The target is a nuclear transport factor 2 family protein from Puia sp., and the binder is a nanobody (VHH).

Target sequence: MTNISDIEIRRDAEQLVLDLLSAINEKDFATAREFVWDNFTFEGVLGRRDGADAYFADLPGMNMNYSVLQSFARGLDVCVLSNLRIGDKKEIFCCSWYKLRQGKIASLRVLFDPRPLLAN

Starting nanobody: QVQLVESGGGLVQPRGSLRLSCAASGFTSDIFLMSWYRQAPGKEREMVSTIFSDGSSTNYSDSVKGRFTISRDNAKNTVYLHMNSLKPEDTAVYYCNAYPGEGSPWGQGTQVTVSS

The two are predicted to dock like this:
């Protein structure tokens, strides 16, 4: 028997993450901020941030754009595969792991090859 | 501890110029990104300009394009904001930021006041 609630929960979590990325692409950080908990945590390749305010303070300066290639949801875990552009640099392939809790995003962990961003 | 120290603010007449400096210390790794933000009274803090470690891929808010220039000296871990053609609307406290880093993303900043 297919569990329709599990399917809807997965799509709700996935759609919330995709809506977050759309808001970031549009530079609508006020809208994007409402999708995450205040105690949201970010763990990236180049560093980490504890708290949504700290993470969102970085975003305007990075001028990020996500081109989503694929996304998957399993319960409250969402994985997004994307080409990420930071500023005018070459796109990098980025794997993003979002965890949700009670209707908002609780954490993000990111993996990518940082060498193109660090080269001089 | 990681520290960011802004300096170079002051009172200036319209169409005048200023150079702001931000010195970063206490970082244990290379600083990928350095940025300037500003906050005018009663307004939210906004991004002004950003520069990557290789000196390229700069970004400017529309309100300052063509008037402000960001640069950095990686040997000194210092970022500069060269502000030209200043307007009363540029009056704000200017803050720098650096990534990666720990602690509060904001310090005391440096006040820029453009007389009307």
């Amino acid at each position: 028997m297919t569990n329709i609630s599990d399917i809807e929960i997965r799509r709700d979590a996935e759609q919330l993450v995709l809506d977050l990325l759309s808001a970031i692409n549009e530079k609508d950080f006020a809208t994007a901020r409402e999708f995450v908990w205040d105690n949201f945590t970010f763990e990236g390749v180049l560093g980490r941030r504890d708290g949504a305010d700290a993470y969102f303070a970085d975003l305007p300066g990075m001028n990020m754009n996500y081109s989503v290639l694929q996304s998957f949801a399993r319960g409250l875990d969402v994985c997004v595969l994307s080409n990420l552009r930071i500023g005018d640099k070459k796109e990098i392939f980025c794997c993003s792991w979002y965890k949700l809790r009670q209707g908002k995003i609780a954490s993000l962990r990111v993996l990518f090859d940082p060498r193109p961003l660090l080269a001089n | 501890q990681v520290q960011l120290v802004e300096s170079g603010g002051g009172l200036v007449q319209p169409r005048g110029s200023l150079r702001l400096s931000c010195a970063a210390s206490g970082f244990t790794s290379d600083i990928f990104l350095m940025s300037w933000y500003r906050q005018a009274p009663g307004k939210e803090r906004e991004m002004v300009s950003t520069i990557f470690s290789d000196g390229s891929s700069t970004n400017y808010s529309d309100s300052v394009k063509g008037r402000f220039t960001i640069s950095r000296d990686n040997a000194k871990n210092t970022v500069y904001l060269h502000m030209n053609s200043l307007k009363p609307e540029d009056t704000a406290v200017y803050y720098c930021n650096a990534y990666p880093g720990e602690g509060s993303p904001w310090g005391q900043g440096t006040q820029v006041t453009v007389s009307s």

Both the structures and the effect of each substitution described here were computed by a structure prediction model, not measured.

The first mutant carried F to M at position 32, D to Y at position 54, S to G at position 57 and N to S at position 59. Relative to the running best, here the starting design, this set was predicted to make the interaction with the target much weaker, so the start was kept. In the start, the binder's F32 (CDR1) sat against the target's L46 and L117, while D54 (CDR2) formed a salt bridge with the target's K89. S57 and N59 made only marginal contacts. The mutant could not be placed reliably on the target. Losing the negative charge opposite K89 may have contributed, but four substitutions came together and none can be singled out.

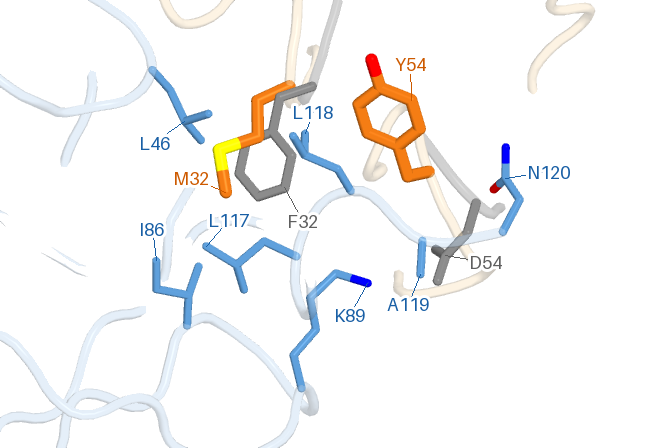
Close-up of F32M and D54Y, with the old side chains gray, the new ones orange, and target residues including L46, K89 and L117 blue. Each close-up shows one of several predicted models, with close polar atoms joined by dashes; the text goes by what most predictions agree on, which may be fewer bonds.

The next mutant, again built on the start, combined Y to T at position 99 and P to I at position 100, both in CDR3. It was predicted to bind far more weakly than the running best and was dropped. Y99 had packed against the target's L46 and M62, and P100 against L46. No dependable placement was found for the replacements. Threonine is small and lacks an aromatic ring, so it probably could not cover what tyrosine had covered, though the share due to P100I is unknown.

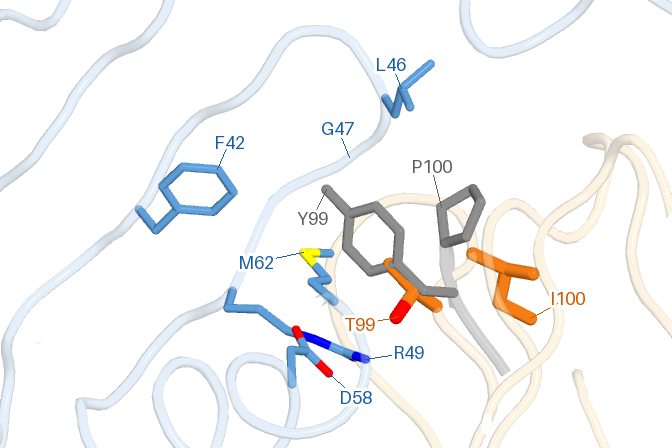
Close-up of Y99T and P100I, with target residues including L46, G47, R49, D58 and M62.

Another mutant of the start had F to I at position 32, L to I at position 33, S to K at position 53 and Y to R at position 99. The binder was likely on par with the running best, and the start stayed in place. I32 moved its contacts to the target's L117 and L118, and I33 touched the target only lightly, where L33 had packed on M62. R99 still reached L46 and formed a predicted salt bridge with the target's D58, but it also lay near the target's R49, which has the same charge. Gains and losses of this kind may have cancelled out.

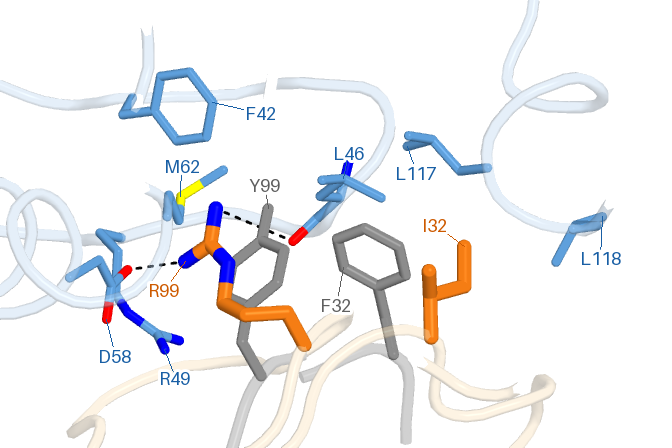
Close-up of Y99R and F32I, with target residues including L46, R49, D58, L117 and L118.

G to K at position 101, tested alone on the start, probably bound worse than the running best, according to the model, and was not carried forward. G101 (CDR3) had used its backbone to hydrogen-bond the target's R49. With lysine, the contacts could not be modelled with confidence. A second positive charge beside R49 is a plausible cost in this setting.

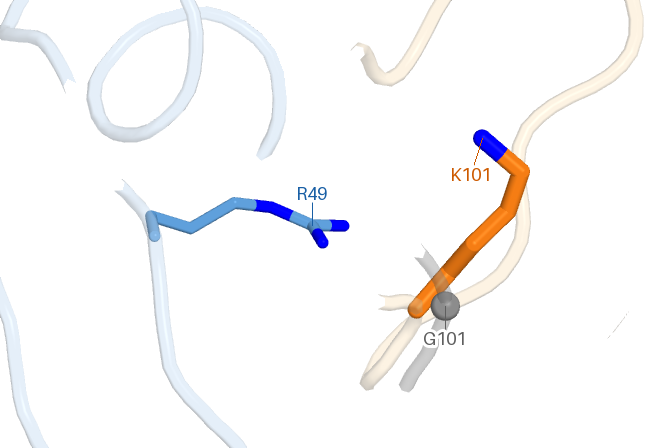
Close-up of G101K beside the target's R49.

M to T at position 34 and D to S at position 54 were then combined on the start. Relative to the running best, the pair seemed to strongly disfavor complex formation in the predictions, and the start was retained. M34 (CDR1) had no steady contact with the target, whereas D54 held the salt bridge with the target's K89 and also packed on N120. Serine carries no charge and cannot replace that salt bridge, but this mutant alone does not show how much M34T added.

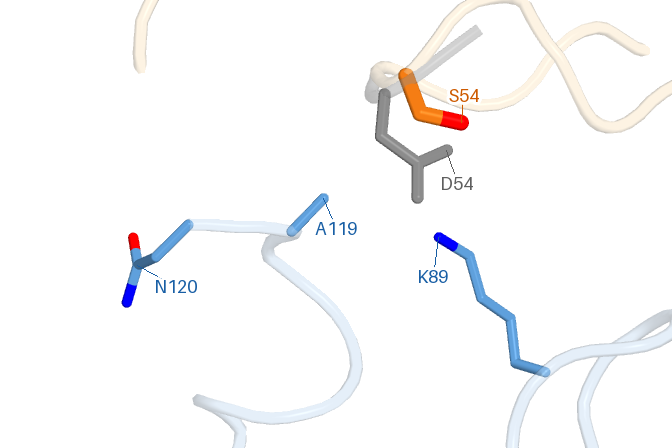
Close-up of D54S, with the target's K89, A119 and N120.

The following mutant of the start paired F to A at position 52 with Y to I at position 99. Relative to the running best, it was predicted to make the interaction weaker, and it was set aside. F52 (CDR2) had lain across the target's I86, G87 and K89, and Y99 against L46 and M62. Both substitutions removed an aromatic ring, which probably left less surface covered, but the pair does not show which loss mattered more.

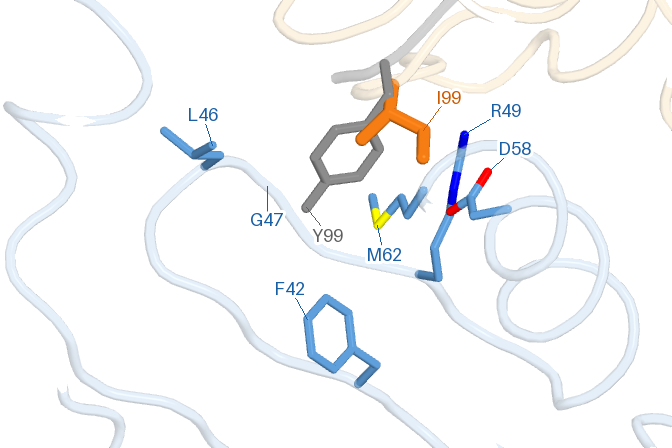
Close-up of Y99I, with target residues including L46, G47, R49, D58 and M62.

D to S at position 54 was also evaluated by itself on the start. This binder was predicted to bind more weakly than the running best, which did not change. The substitution was therefore enough to do harm without M34T, although the drop was smaller than for the pair. The simplest inference is the loss of the negative charge facing the target's K89.

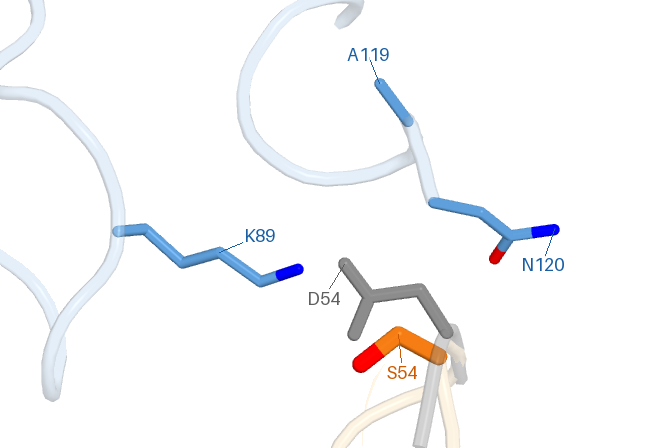
Close-up of D54S as a single substitution, with the target's K89, A119 and N120.

Y to E at position 99 and P to W at position 100 came next, on the start. The binder was likely much looser than the running best, and the start was kept. Neither new side chain could be placed with confidence. Glutamate shares its negative charge with the target's D58, so it could not form the salt bridge modelled for R99. The bulky tryptophan may also have been a problem, and the two effects cannot be separated.

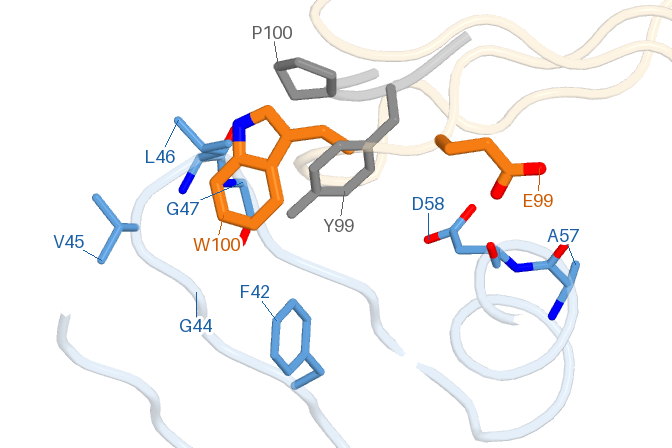
Close-up of P100W and Y99E, with target residues including L46, G47, A57 and D58.

L to F at position 33 was a single substitution in CDR1 of the start. Relative to the running best, it probably bound better, by prediction, and it became the new running best. L33 had packed on the target's M62; F33 kept that contact and added D58. Elsewhere, the binder's M47 now met the target's G61, and Y99 shifted from M62 toward G47 and R49. The larger aromatic side chain probably filled this area more fully.

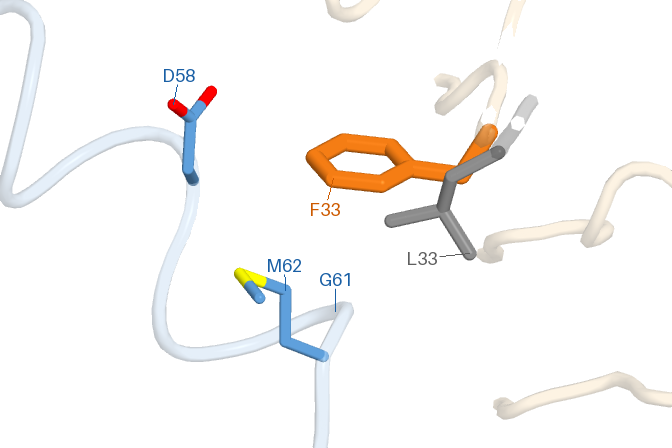
Close-up of L33F, with the target's D58, G61 and M62.

On that F33 design, Y to I at position 99 was tested alone. Relative to the running best, it seemed to strongly disfavor complex formation in the model, and it was rejected. Y99 had packed on the target's L46, G47, R49 and D58, with its side chain hydrogen-bonded to the backbone of G47. I99 packed only on D58 and M62. Isoleucine has neither the ring nor the hydroxyl, and the lost contacts fit the large predicted drop.

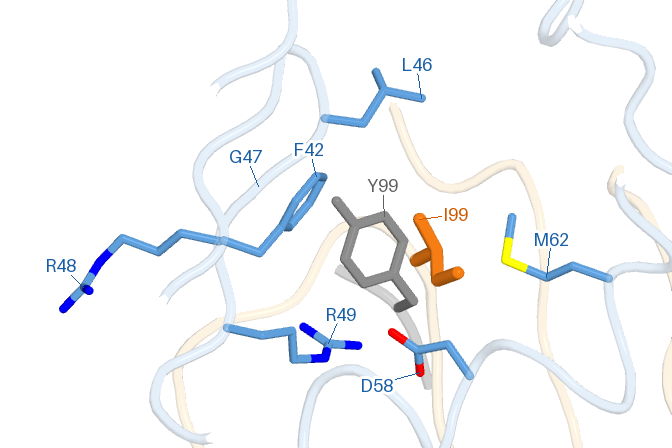
Close-up of Y99I in the F33 design, with target residues including L46, G47, R49, D58 and M62.

The same position was then changed from Y to F. Relative to the running best, Y99F was predicted to make the interaction with the target stronger, and it was carried forward. F99 gave up the hydrogen bond to G47 but packed on the target's F42, L46, G47, R48 and R49. The ring therefore seems to matter more here than the hydroxyl, with F42 and L46 offering greasy surface to it.

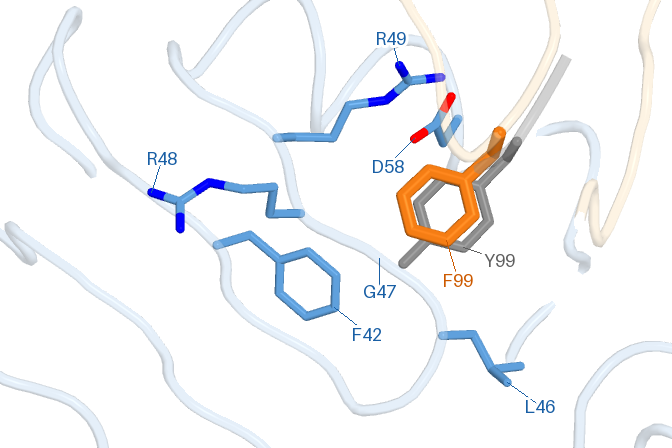
Close-up of Y99F, with the target's F42, L46, G47, R48, R49 and D58.

S to D at position 57, in CDR2, was evaluated on the new running best. It was predicted to bind far more weakly and was discarded. S57 had only grazed the target's K89, and D57 could not be placed reliably. An acid near a lysine would ordinarily look favorable, so the contacts do not explain this result.

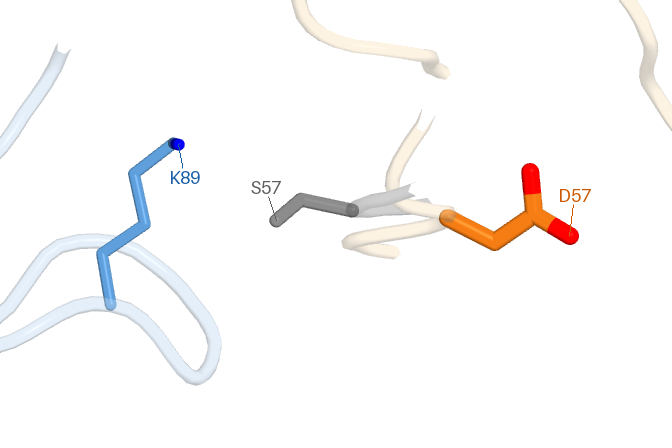
Close-up of S57D, with the target's K89.

P to T at position 100 followed, on the same F33 and F99 design. The binder was likely looser than the running best, which was retained. T100 gained a backbone hydrogen bond to the target's R49, and the binder's N59 gained one to N63. Against that, F32 lost L117, F33 lost D58, and A98 lost its own backbone bond to R49. With contacts traded both ways, the reason remains unclear.

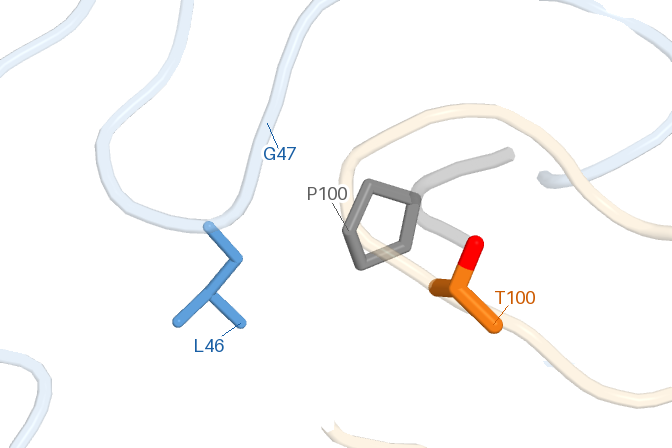
Close-up of P100T, with the target's L46 and G47.

The next mutant joined F to V at position 32 with S to D at position 57. Relative to the running best, the pair probably bound better, as modelled, and it became the new running best. V32 kept only L46 of the four target residues F32 had touched (L46, K89, L117 and L118), and D57 had no steady contact. Nearby, the binder's S56 hydrogen-bonded K89, T58 bonded to the backbone of G61, and N59 packed on N63. Since S57D alone had been predicted to do harm, F32V evidently changed the balance; a smaller side chain may have let CDR2 settle differently.

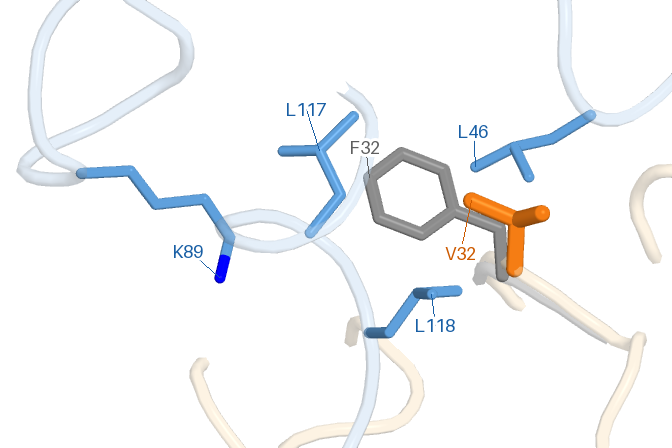
Close-up of F32V, with the target's L46, K89, L117 and L118.

Four substitutions were then added together: D to V at position 54, S to G at position 56, P to T at position 100 and G to K at position 101. Relative to the running best, they seemed to favor complex formation in the predictions, and the mutant was carried forward. The binder shifted on the target. V54 lost the salt bridge with K89 but packed on L117 and L118, and its backbone hydrogen-bonded K89. T100 and K101 both made backbone hydrogen bonds to R49, and K101 packed on G47. Valine suits the two leucines, but the gain belongs to the group: P100T and G101K had each looked harmful alone in earlier backgrounds.

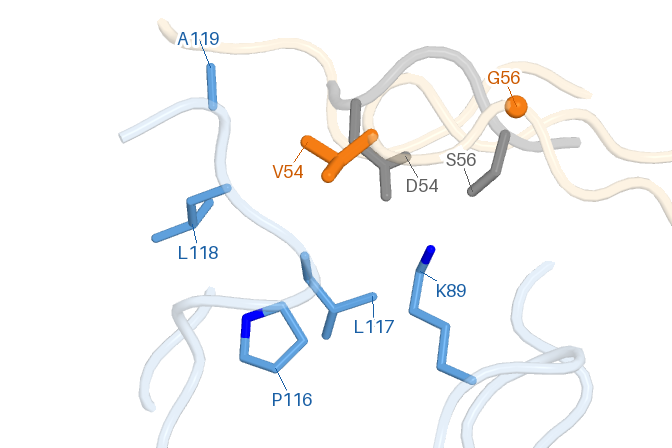
Close-up of D54V and S56G, with the target's K89, P116, L117, L118 and A119.

On this design, F to L at position 33, F to I at position 52, V to A at position 54 and G to L at position 103 were combined. Relative to the running best, the set was predicted to make the interaction much weaker, and it was dropped. L33 lost the target's G61, I52 only brushed I86 and L117 where F52 had covered five residues, and A54 lost its backbone bond to K89. Three of the four substitutions shrank an apolar side chain, which probably thinned the packing, but their shares are unknown.

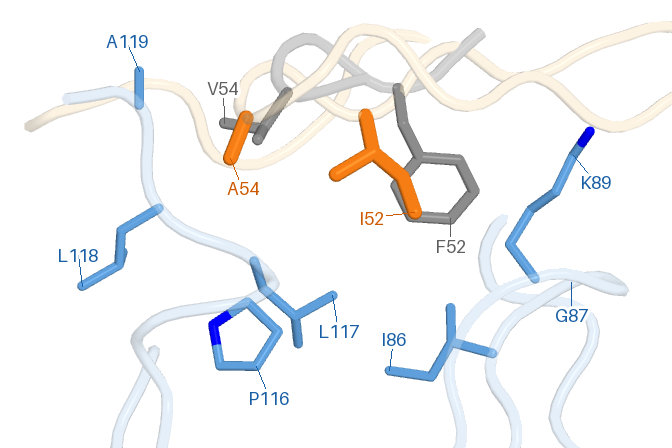
Close-up of V54A and F52I, with target residues including I86, G87, K89, L117 and L118.

F to Y at position 33 was evaluated alone on the same design. This binder was predicted to bind more weakly than the running best, which stood. Y33 kept the packing on the target's G61 and M62 and even gained side-chain hydrogen bonds to the backbone of D58 and M62. The contacts therefore do not account for the loss; the cost of burying a polar hydroxyl is one possibility.

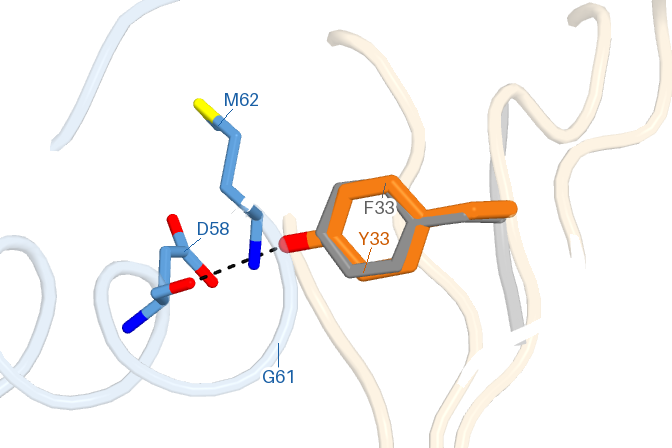
Close-up of F33Y, with the target's D58, G61 and M62.

The overall best was the mutant that brought in V54, G56, T100 and K101 on top of F33, F99, V32 and D57. It was predicted to bind far better than the start, with a confidently modelled interface.

Final nanobody: QVQLVESGGGLVQPRGSLRLSCAASGFTSDIVFMSWYRQAPGKEREMVSTIFSVGGDTNYSDSVKGRFTISRDNAKNTVYLHMNSLKPEDTAVYYCNAFTKEGSPWGQGTQVTVSS

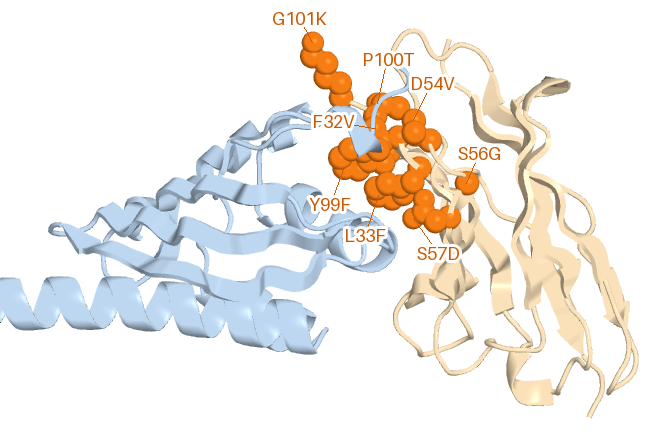
The whole final complex, with the target pale blue, the binder pale orange, and the side chains that differ from the start shown as orange spheres.

For this target, the predictions favor a largely apolar, aromatic contact surface with a few polar anchors. Position 99 is the clearest case: phenylalanine beside the target's L46 and R49 did best, tyrosine came next, and isoleucine alone was much worse. Arginine was tolerated within a group, while threonine and glutamate appeared only in pairs that failed. Position 33 favors phenylalanine against G61 and M62, over both leucine and tyrosine. Position 52 probably wants its phenylalanine across I86, G87 and K89, though its replacements were never tested alone.

The other lessons depend on context. At position 54, aspartate beat serine in the start, where it paired with K89, yet valine against L117 and L118 served in the final group. Aspartate at position 57 looked harmful alone but worked alongside V32, and in the final model it forms a salt bridge with K89. T100 and K101 likewise succeeded only in company, with backbone bonds to R49. The binder's Y37, M47 and T50 were never varied, but they support the modelled contact around A57, P60 and G61. What the predictions advise against is trimming the aromatic residues at 33 and 99, removing the charge at 54 without a compensating apolar contact, and assuming that a substitution will behave the same in a different background.